Target, competence protein ComFB from Deferribacterales: MSKINIYDIDKIKNINEKRVWELLINFYEEHPEFCTCRDCVLDVAAITLNTIPPHYQVSDDISTAIKKISDEEILKVILEAAIRVSKYPHHI

Starting nanobody, numbered sequentially along its chain: QLQLVESGGGLVQAGGSMRLSCAASRNLDYTSVGWHRQAPGKQRELVAKILDDVTYYADSVKGRFTISRDNTKNTVYLQMNSLKVEDTAVYYCAARDVVTRRSYWGQGTQVTVSS

All structures and outcomes here come from computation, not from experiment.

## Variant 1

Problem: The starting design is the first template, meaning the best design so far. Its Tyr56 touches target Pro32 and Glu33, Arg96 forms a salt bridge with target Glu30, and Val99 meets target Glu72 and Lys76. True or false: Y56M, R96Y and V99P together improve predicted binding.

Solution: True, and this variant becomes the template. Met56 and Pro99 keep the same partners, while Tyr96 packs against target Glu30 and His31. Binder Leu51 gains target His31, and binder Thr100 gains target Glu72. Proline may stiffen the CDR3 loop, but no replacement can be credited alone.

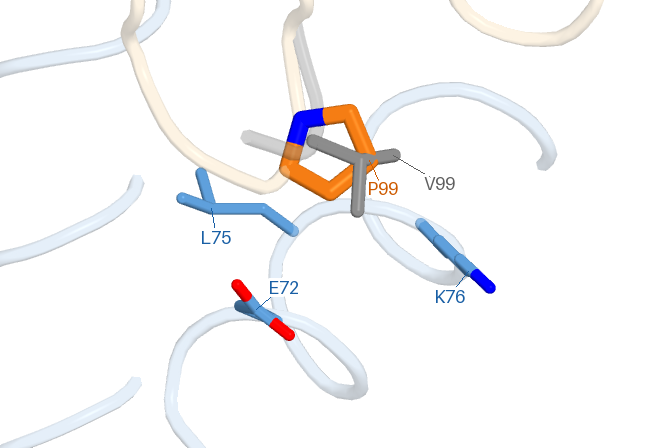
V99P beside target Glu72, Leu75 and Lys76, with the old side chain gray, the new one orange and the target's residues blue. In every panel, a dashed line is a polar contact in that particular model; the discussion ignores those that don't recur across predictions.

## Variant 2

Problem: Binder Lys49 forms a salt bridge with target Glu33 and a hydrogen bond to the target's Glu30 backbone, while Tyr96 touches target Glu30 and His31. How does K49Y with Y96R compare with the template?

Solution: Its predicted affinity falls far short. Tyr49 hydrogen-bonds to target His31 and Glu33, and binder Arg96 and Asp53 pair with target Glu30 and Lys87, respectively. These gains apparently cannot offset the lost Glu33 salt bridge and His31 packing.

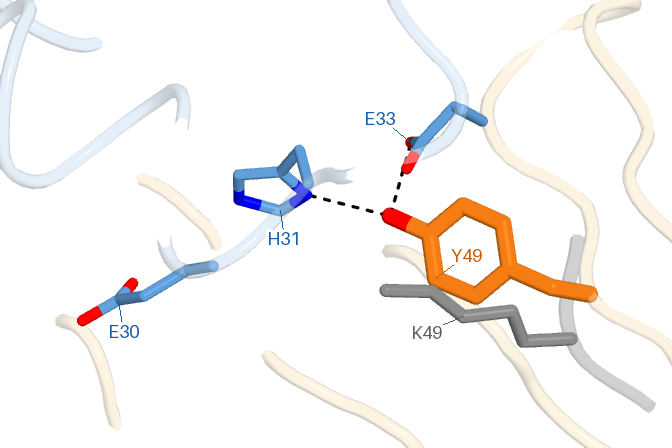
K49Y beside target Glu30, His31 and Glu33.

## Variant 3

Problem: Binder Arg101 rests against target Leu75. Does R101N make the nanobody bind better?

Solution: No, it is predicted to bind worse. Asn101 only grazes Leu75, suggesting that arginine's long side chain provides useful packing.

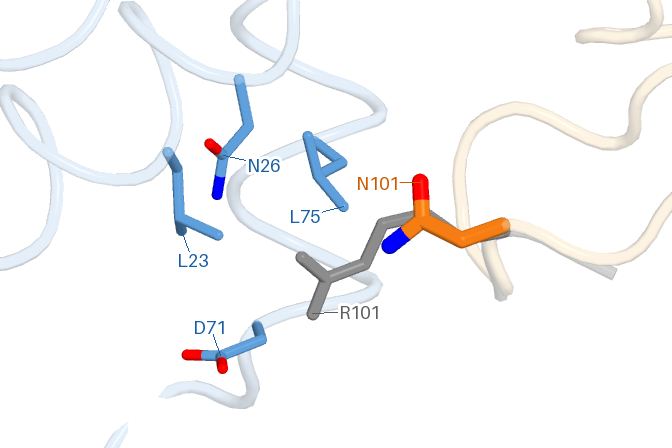
R101N with target Leu23, Asn26, Asp71 and Leu75.

## Variant 4

Problem: Binder Tyr96 lies against target Glu30 and His31. Would you expect Y96H to push affinity up or down?

Solution: Neither, in the prediction, so Tyr96 stays. His96 hydrogen-bonds to target Glu30 and binder Arg101 reaches target Asn26, perhaps compensating for the lost tyrosine packing.

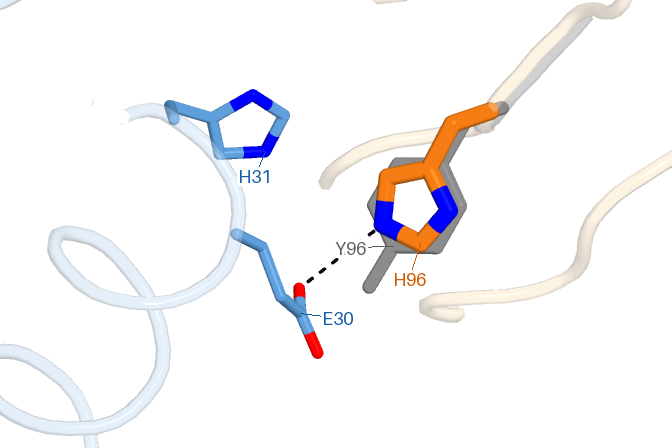
Y96H beside target Glu30 and His31.

## Variant 5

Problem: Binder Tyr30 packs against target Lys76, Leu79 and Glu80, hydrogen-bonding to the last. Val98 touches target Phe27 and Leu79, and Arg101 touches target Leu75. Classify binding after Y30P, V98D and R101I as increased, decreased or unchanged.

Solution: Greatly decreased, by prediction. The variant cannot be placed reliably on the target, so its contacts are unknown. Losing the ring and putting a charge against hydrophobic residues are both plausible causes.

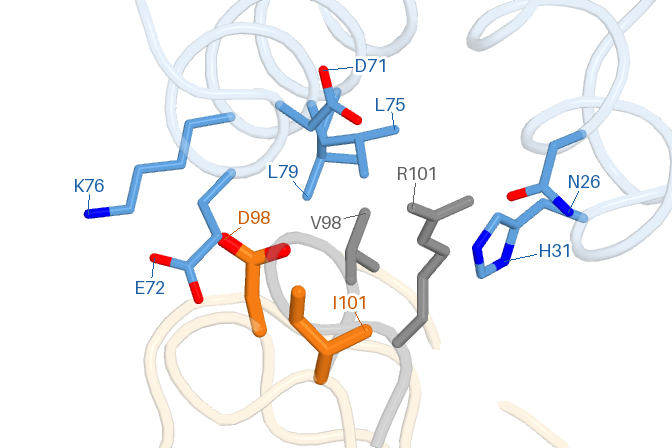
V98D and R101I laid onto the earlier design's pose, near target His31, Leu75 and Leu79.

## Variant 6

Problem: Binder Tyr30 and Val98 both contact Leu79 on a target helix. True or false: Y30D with V98H would outperform the template.

Solution: False, it is predicted to bind far worse, and no dependable arrangement emerges. Both replacements are more polar and probably suit this hydrophobic surface poorly.

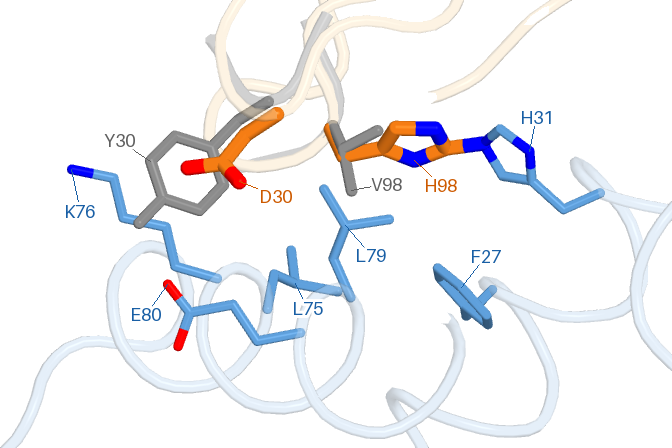
V98H and Y30D with target Phe27, Lys76, Leu79 and Glu80.

## Variant 7

Problem: Binder Val54, in CDR2, touches Glu33 and Phe34 in a target loop. I would like to know how V54I compares with the template.

Solution: It has better predicted affinity and becomes the template. Ile54 keeps the same partners, and its extra carbon probably fills the space beside them more snugly.

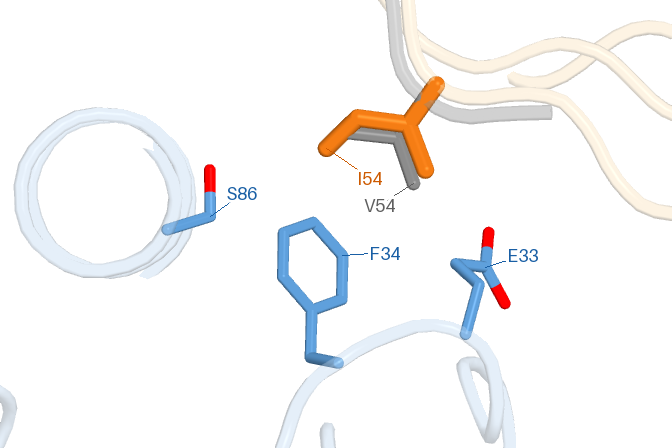
V54I beside target Glu33, Phe34 and Ser86.

## Variant 8

Problem: Binder Asp52, also in CDR2, sits against target Ile83. Quick question: does D52I improve binding?

Solution: No, predicted binding stays about the same, and the template stands. Ile52 still touches target Ile83, which binder Ile54 now reaches too. The charge at position 52 seems dispensable.

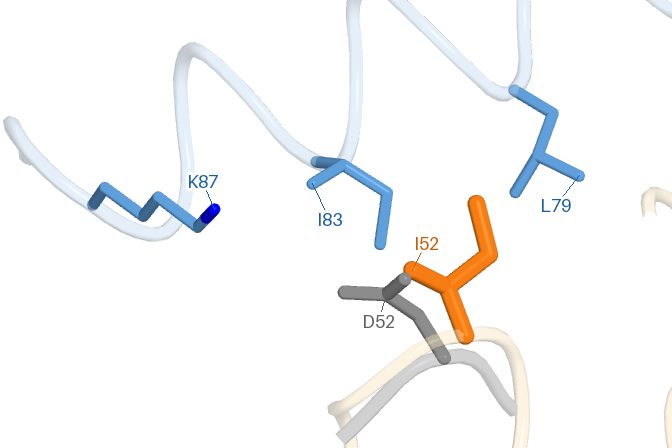
D52I with target Leu79, Ile83 and Lys87.

## Variant 9

Problem: Binder Tyr30 hydrogen-bonds to target Glu80, and Asp52 touches target Ile83. In your opinion, do Y30F and D52V push affinity up or down?

Solution: Neither way, the prediction suggests, and the pair is not kept. Phe30 loses the hydrogen bond but still packs against target Lys76, Leu79 and Glu80, while binder Val52 and Ile54 touch target Ile83. The ring seems to matter more than its hydroxyl, although D52V could mask a cost.

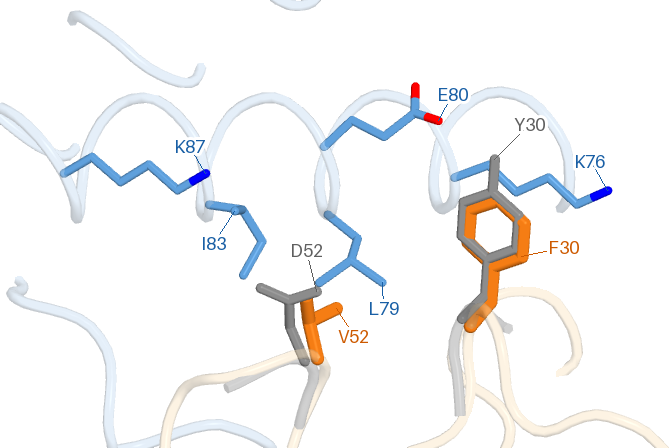
Y30F and D52V with target Lys76, Leu79, Glu80 and Ile83.

## Variant 10

Problem: Binder Tyr30 covers target Lys76, Leu79 and Glu80, and Lys49 pairs with target Glu33. Is binding increased, decreased or unchanged by Y30V with K49D?

Solution: Computed binding is sharply decreased, with no trustworthy placement. Valine probably cannot span the ring's footprint, and aspartate may be repelled by target Glu33.

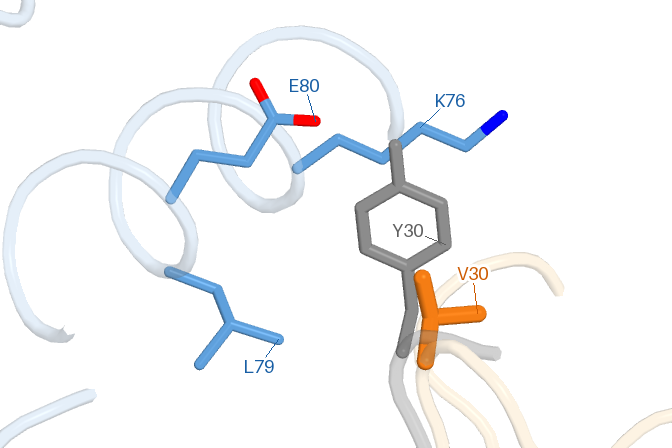
Y30V laid onto the earlier design's pose, beside target Lys76, Leu79 and Glu80.

## Variant 11

Problem: Binder Asp52 meets target Ile83, and Val98 meets target Phe27 and Leu79. True or false: D52I with V98F would beat the template.

Solution: False, it is expected to bind worse. Both positions keep their partners, and Phe98 adds target His31. However, binder Leu51, Ile54 and Met56 lose target His31, Glu33 and Pro32, respectively. Since D52I alone is neutral, the bulky phenylalanine probably crowds CDR2 away from the target loop.

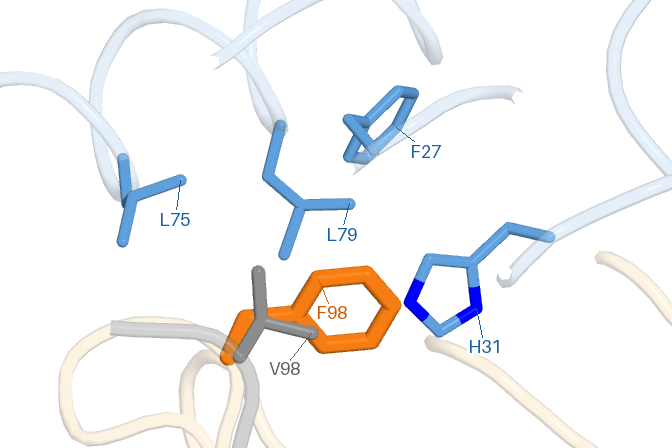
V98F among target Phe27, His31, Leu75 and Leu79.

## Variant 12

Problem: Binder Tyr30 lies on target Lys76, Leu79 and Glu80, and Thr100 touches target Glu72. How does Y30G with T100R compare with the template?

Solution: It falls far short in modelled affinity. Neither new residue holds a steady contact, and the nanobody shifts. Its Leu51 leaves target His31 and Phe34 for Lys76, and its Asp52 leaves target Ile83. Removing the ring may release an anchor, though T100R could contribute.

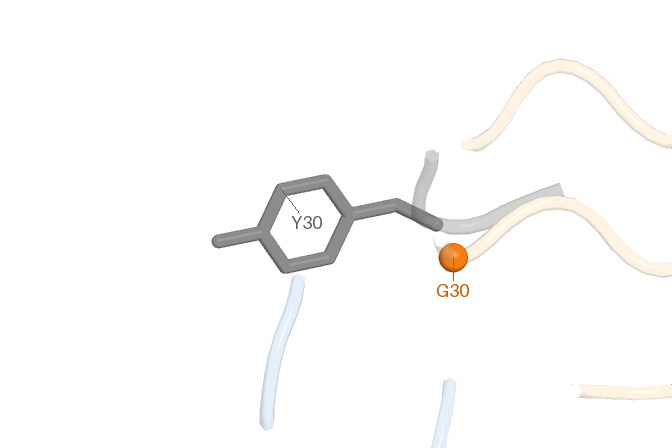
Y30G with the old binder laid onto the new pose, where no target residue is near enough to draw.

## Variant 13

Problem: Binder Met56 touches target Pro32 and Glu33, and Pro99 touches target Glu72 and Lys76. Do M56R and P99A make binding stronger?

Solution: No, predicted binding is weaker. Arg56 retains only target Pro32 and, despite its charge, forms no salt bridge with Glu33. Ala99 keeps proline's partners. Lost packing or a looser CDR3 could be responsible.

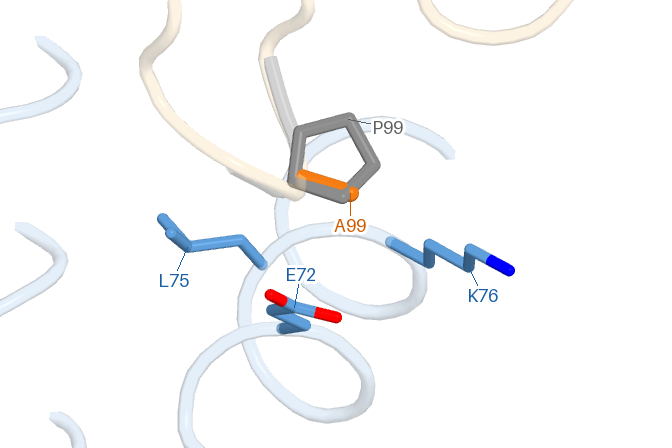
P99A beside target Glu72, Leu75 and Lys76.

## Variant 14

Problem: Binder Thr31, in CDR1, has no lasting target contact, while Asp52 touches target Ile83. Would you say T31V and D52V push affinity up or down?

Solution: Up, by prediction, and both enter the template. Val31 likewise makes no lasting contact, while binder Val52 and Ile54 touch target Ile83. The same packing appears in variants that merely tie, so contacts do not explain the gain, and neither replacement is tested alone.

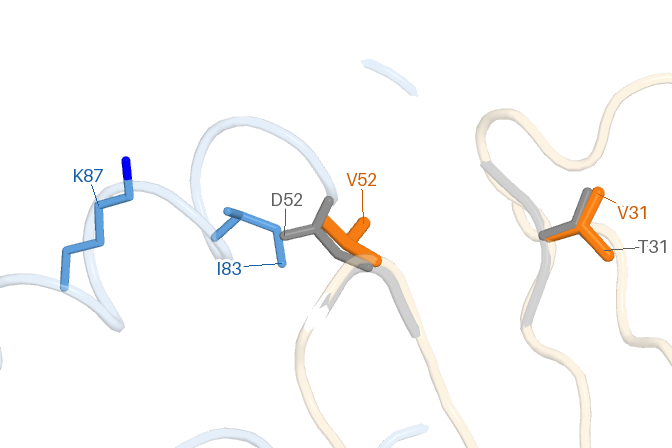
D52V and T31V with target Ile83 and Lys87.

## Variant 15

Problem: Binder Tyr30 still spans target Lys76, Leu79 and Glu80. Classify binding after Y30V alone as increased, decreased or unchanged.

Solution: Greatly decreased in the prediction, leaving no reliable binding position. This isolates position 30 and suggests that a small hydrophobic side chain cannot replace the ring's reach and broad surface.

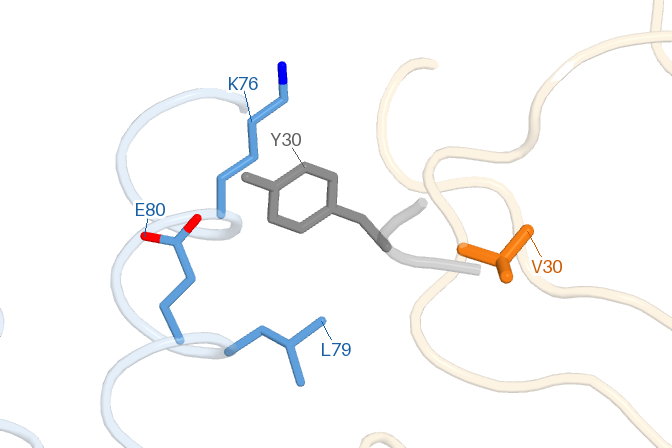
Y30V overlaid on the earlier design's pose, with target Lys76, Leu79 and Glu80.

## Variant 16

Problem: Binder Tyr30, Leu51 and Val98 surround target Leu79, and Leu51 also touches target His31 and Phe34. True or false: Y30R, L51D and V98Y together would outperform the template.

Solution: False, predicted binding is far worse, and the complex is too uncertain to read contacts from. New charges and extra bulk probably disrupt the hydrophobic cluster.

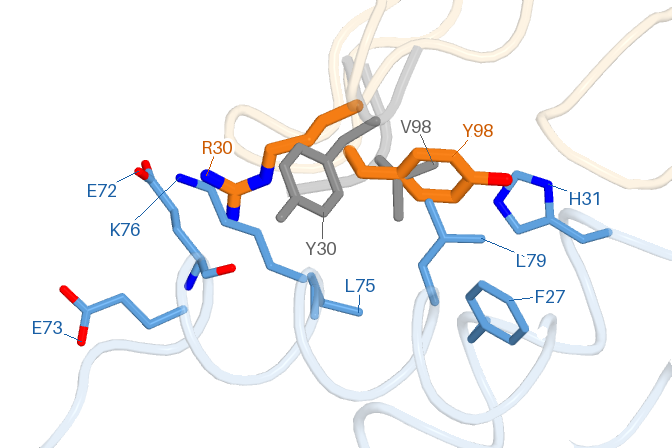
V98Y and Y30R laid onto the earlier design's pose, near target Phe27, His31, Lys76 and Leu79.

## Variant 17

Problem: Binder Tyr30 bonds to target Glu80, Lys49 pairs with target Glu33, and Leu51 touches target His31, Phe34 and Leu79. How does a variant with Y30M, K49R and L51H compare with the template?

Solution: Its computed affinity falls short. Met30 keeps target Lys76 and Leu79 but loses Glu80. Arg49 retains the salt bridge and adds hydrogen bonds to target His31 and the Glu30 backbone, while His51 trades target His31 for Glu33. Binder Val52 and Tyr96 lose their packing, which the added polar contacts apparently cannot repay.

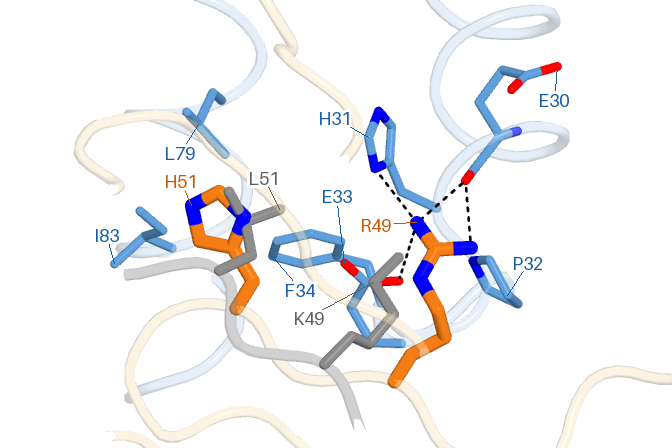
L51H and K49R with target Glu30, His31, Glu33, Phe34 and Leu79.

## Variant 18

Problem: Binder Pro99 rests on target Glu72 and Lys76, and Arg101 on target Leu75. Quick question: do P99L and R101K improve binding?

Solution: No, predicted binding is far worse. Leu99 touches target Leu75 and Lys76, while Lys101 hydrogen-bonds to target Asn26 and forms a salt bridge with Glu30. Binder Ile54, Val98 and Thr100 lose target Ile83, Leu79 and Glu72, respectively. Again, new polar bonds seem a poor exchange for packing.

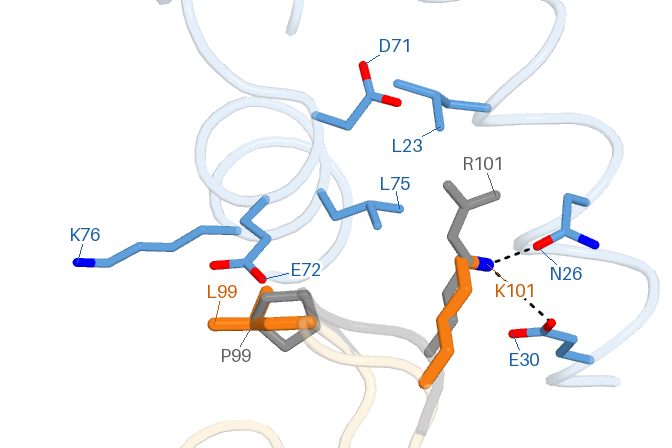
P99L and R101K with target Asn26, Glu30, Glu72, Leu75 and Lys76.

## What the target wants

The best design overall is variant 14: QLQLVESGGGLVQAGGSMRLSCAASRNLDYVSVGWHRQAPGKQRELVAKILVDITMYADSVKGRFTISRDNTKNTVYLQMNSLKVEDTAVYYCAAYDVPTRRSYWGQGTQVTVSS

It carries T31V, D52V, V54I, Y56M, R96Y and V99P. It is predicted to bind far better than the starting design, with moderate confidence in the modelled interface.

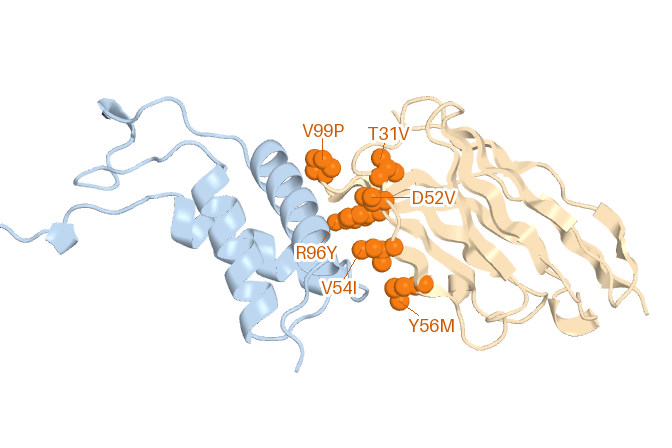
The whole final complex, with the target pale blue, the binder pale orange and side chains that differ from the start as orange spheres.

The predictions favor a hydrophobic cluster around target Leu79, built from an aromatic ring at binder position 30, leucine at 51 and a compact valine at 98. Along the target's Glu30 to Phe34 stretch, they favor a binder with a positive charge at 49, isoleucine at 54, and tyrosine or histidine at 96. A long arginine at binder position 101 suits target Leu75. Binder Val31, Val52, Met56 and Pro99 belong to favored combinations, though their separate contributions are unresolved.

The predictions argue against small side chains at binder position 30, a bulky one at 98 and a short polar one at 101. Less directly, combined replacements warn against an acid at 49, charges within the hydrophobic cluster, and new polar bonds gained at the expense of packing.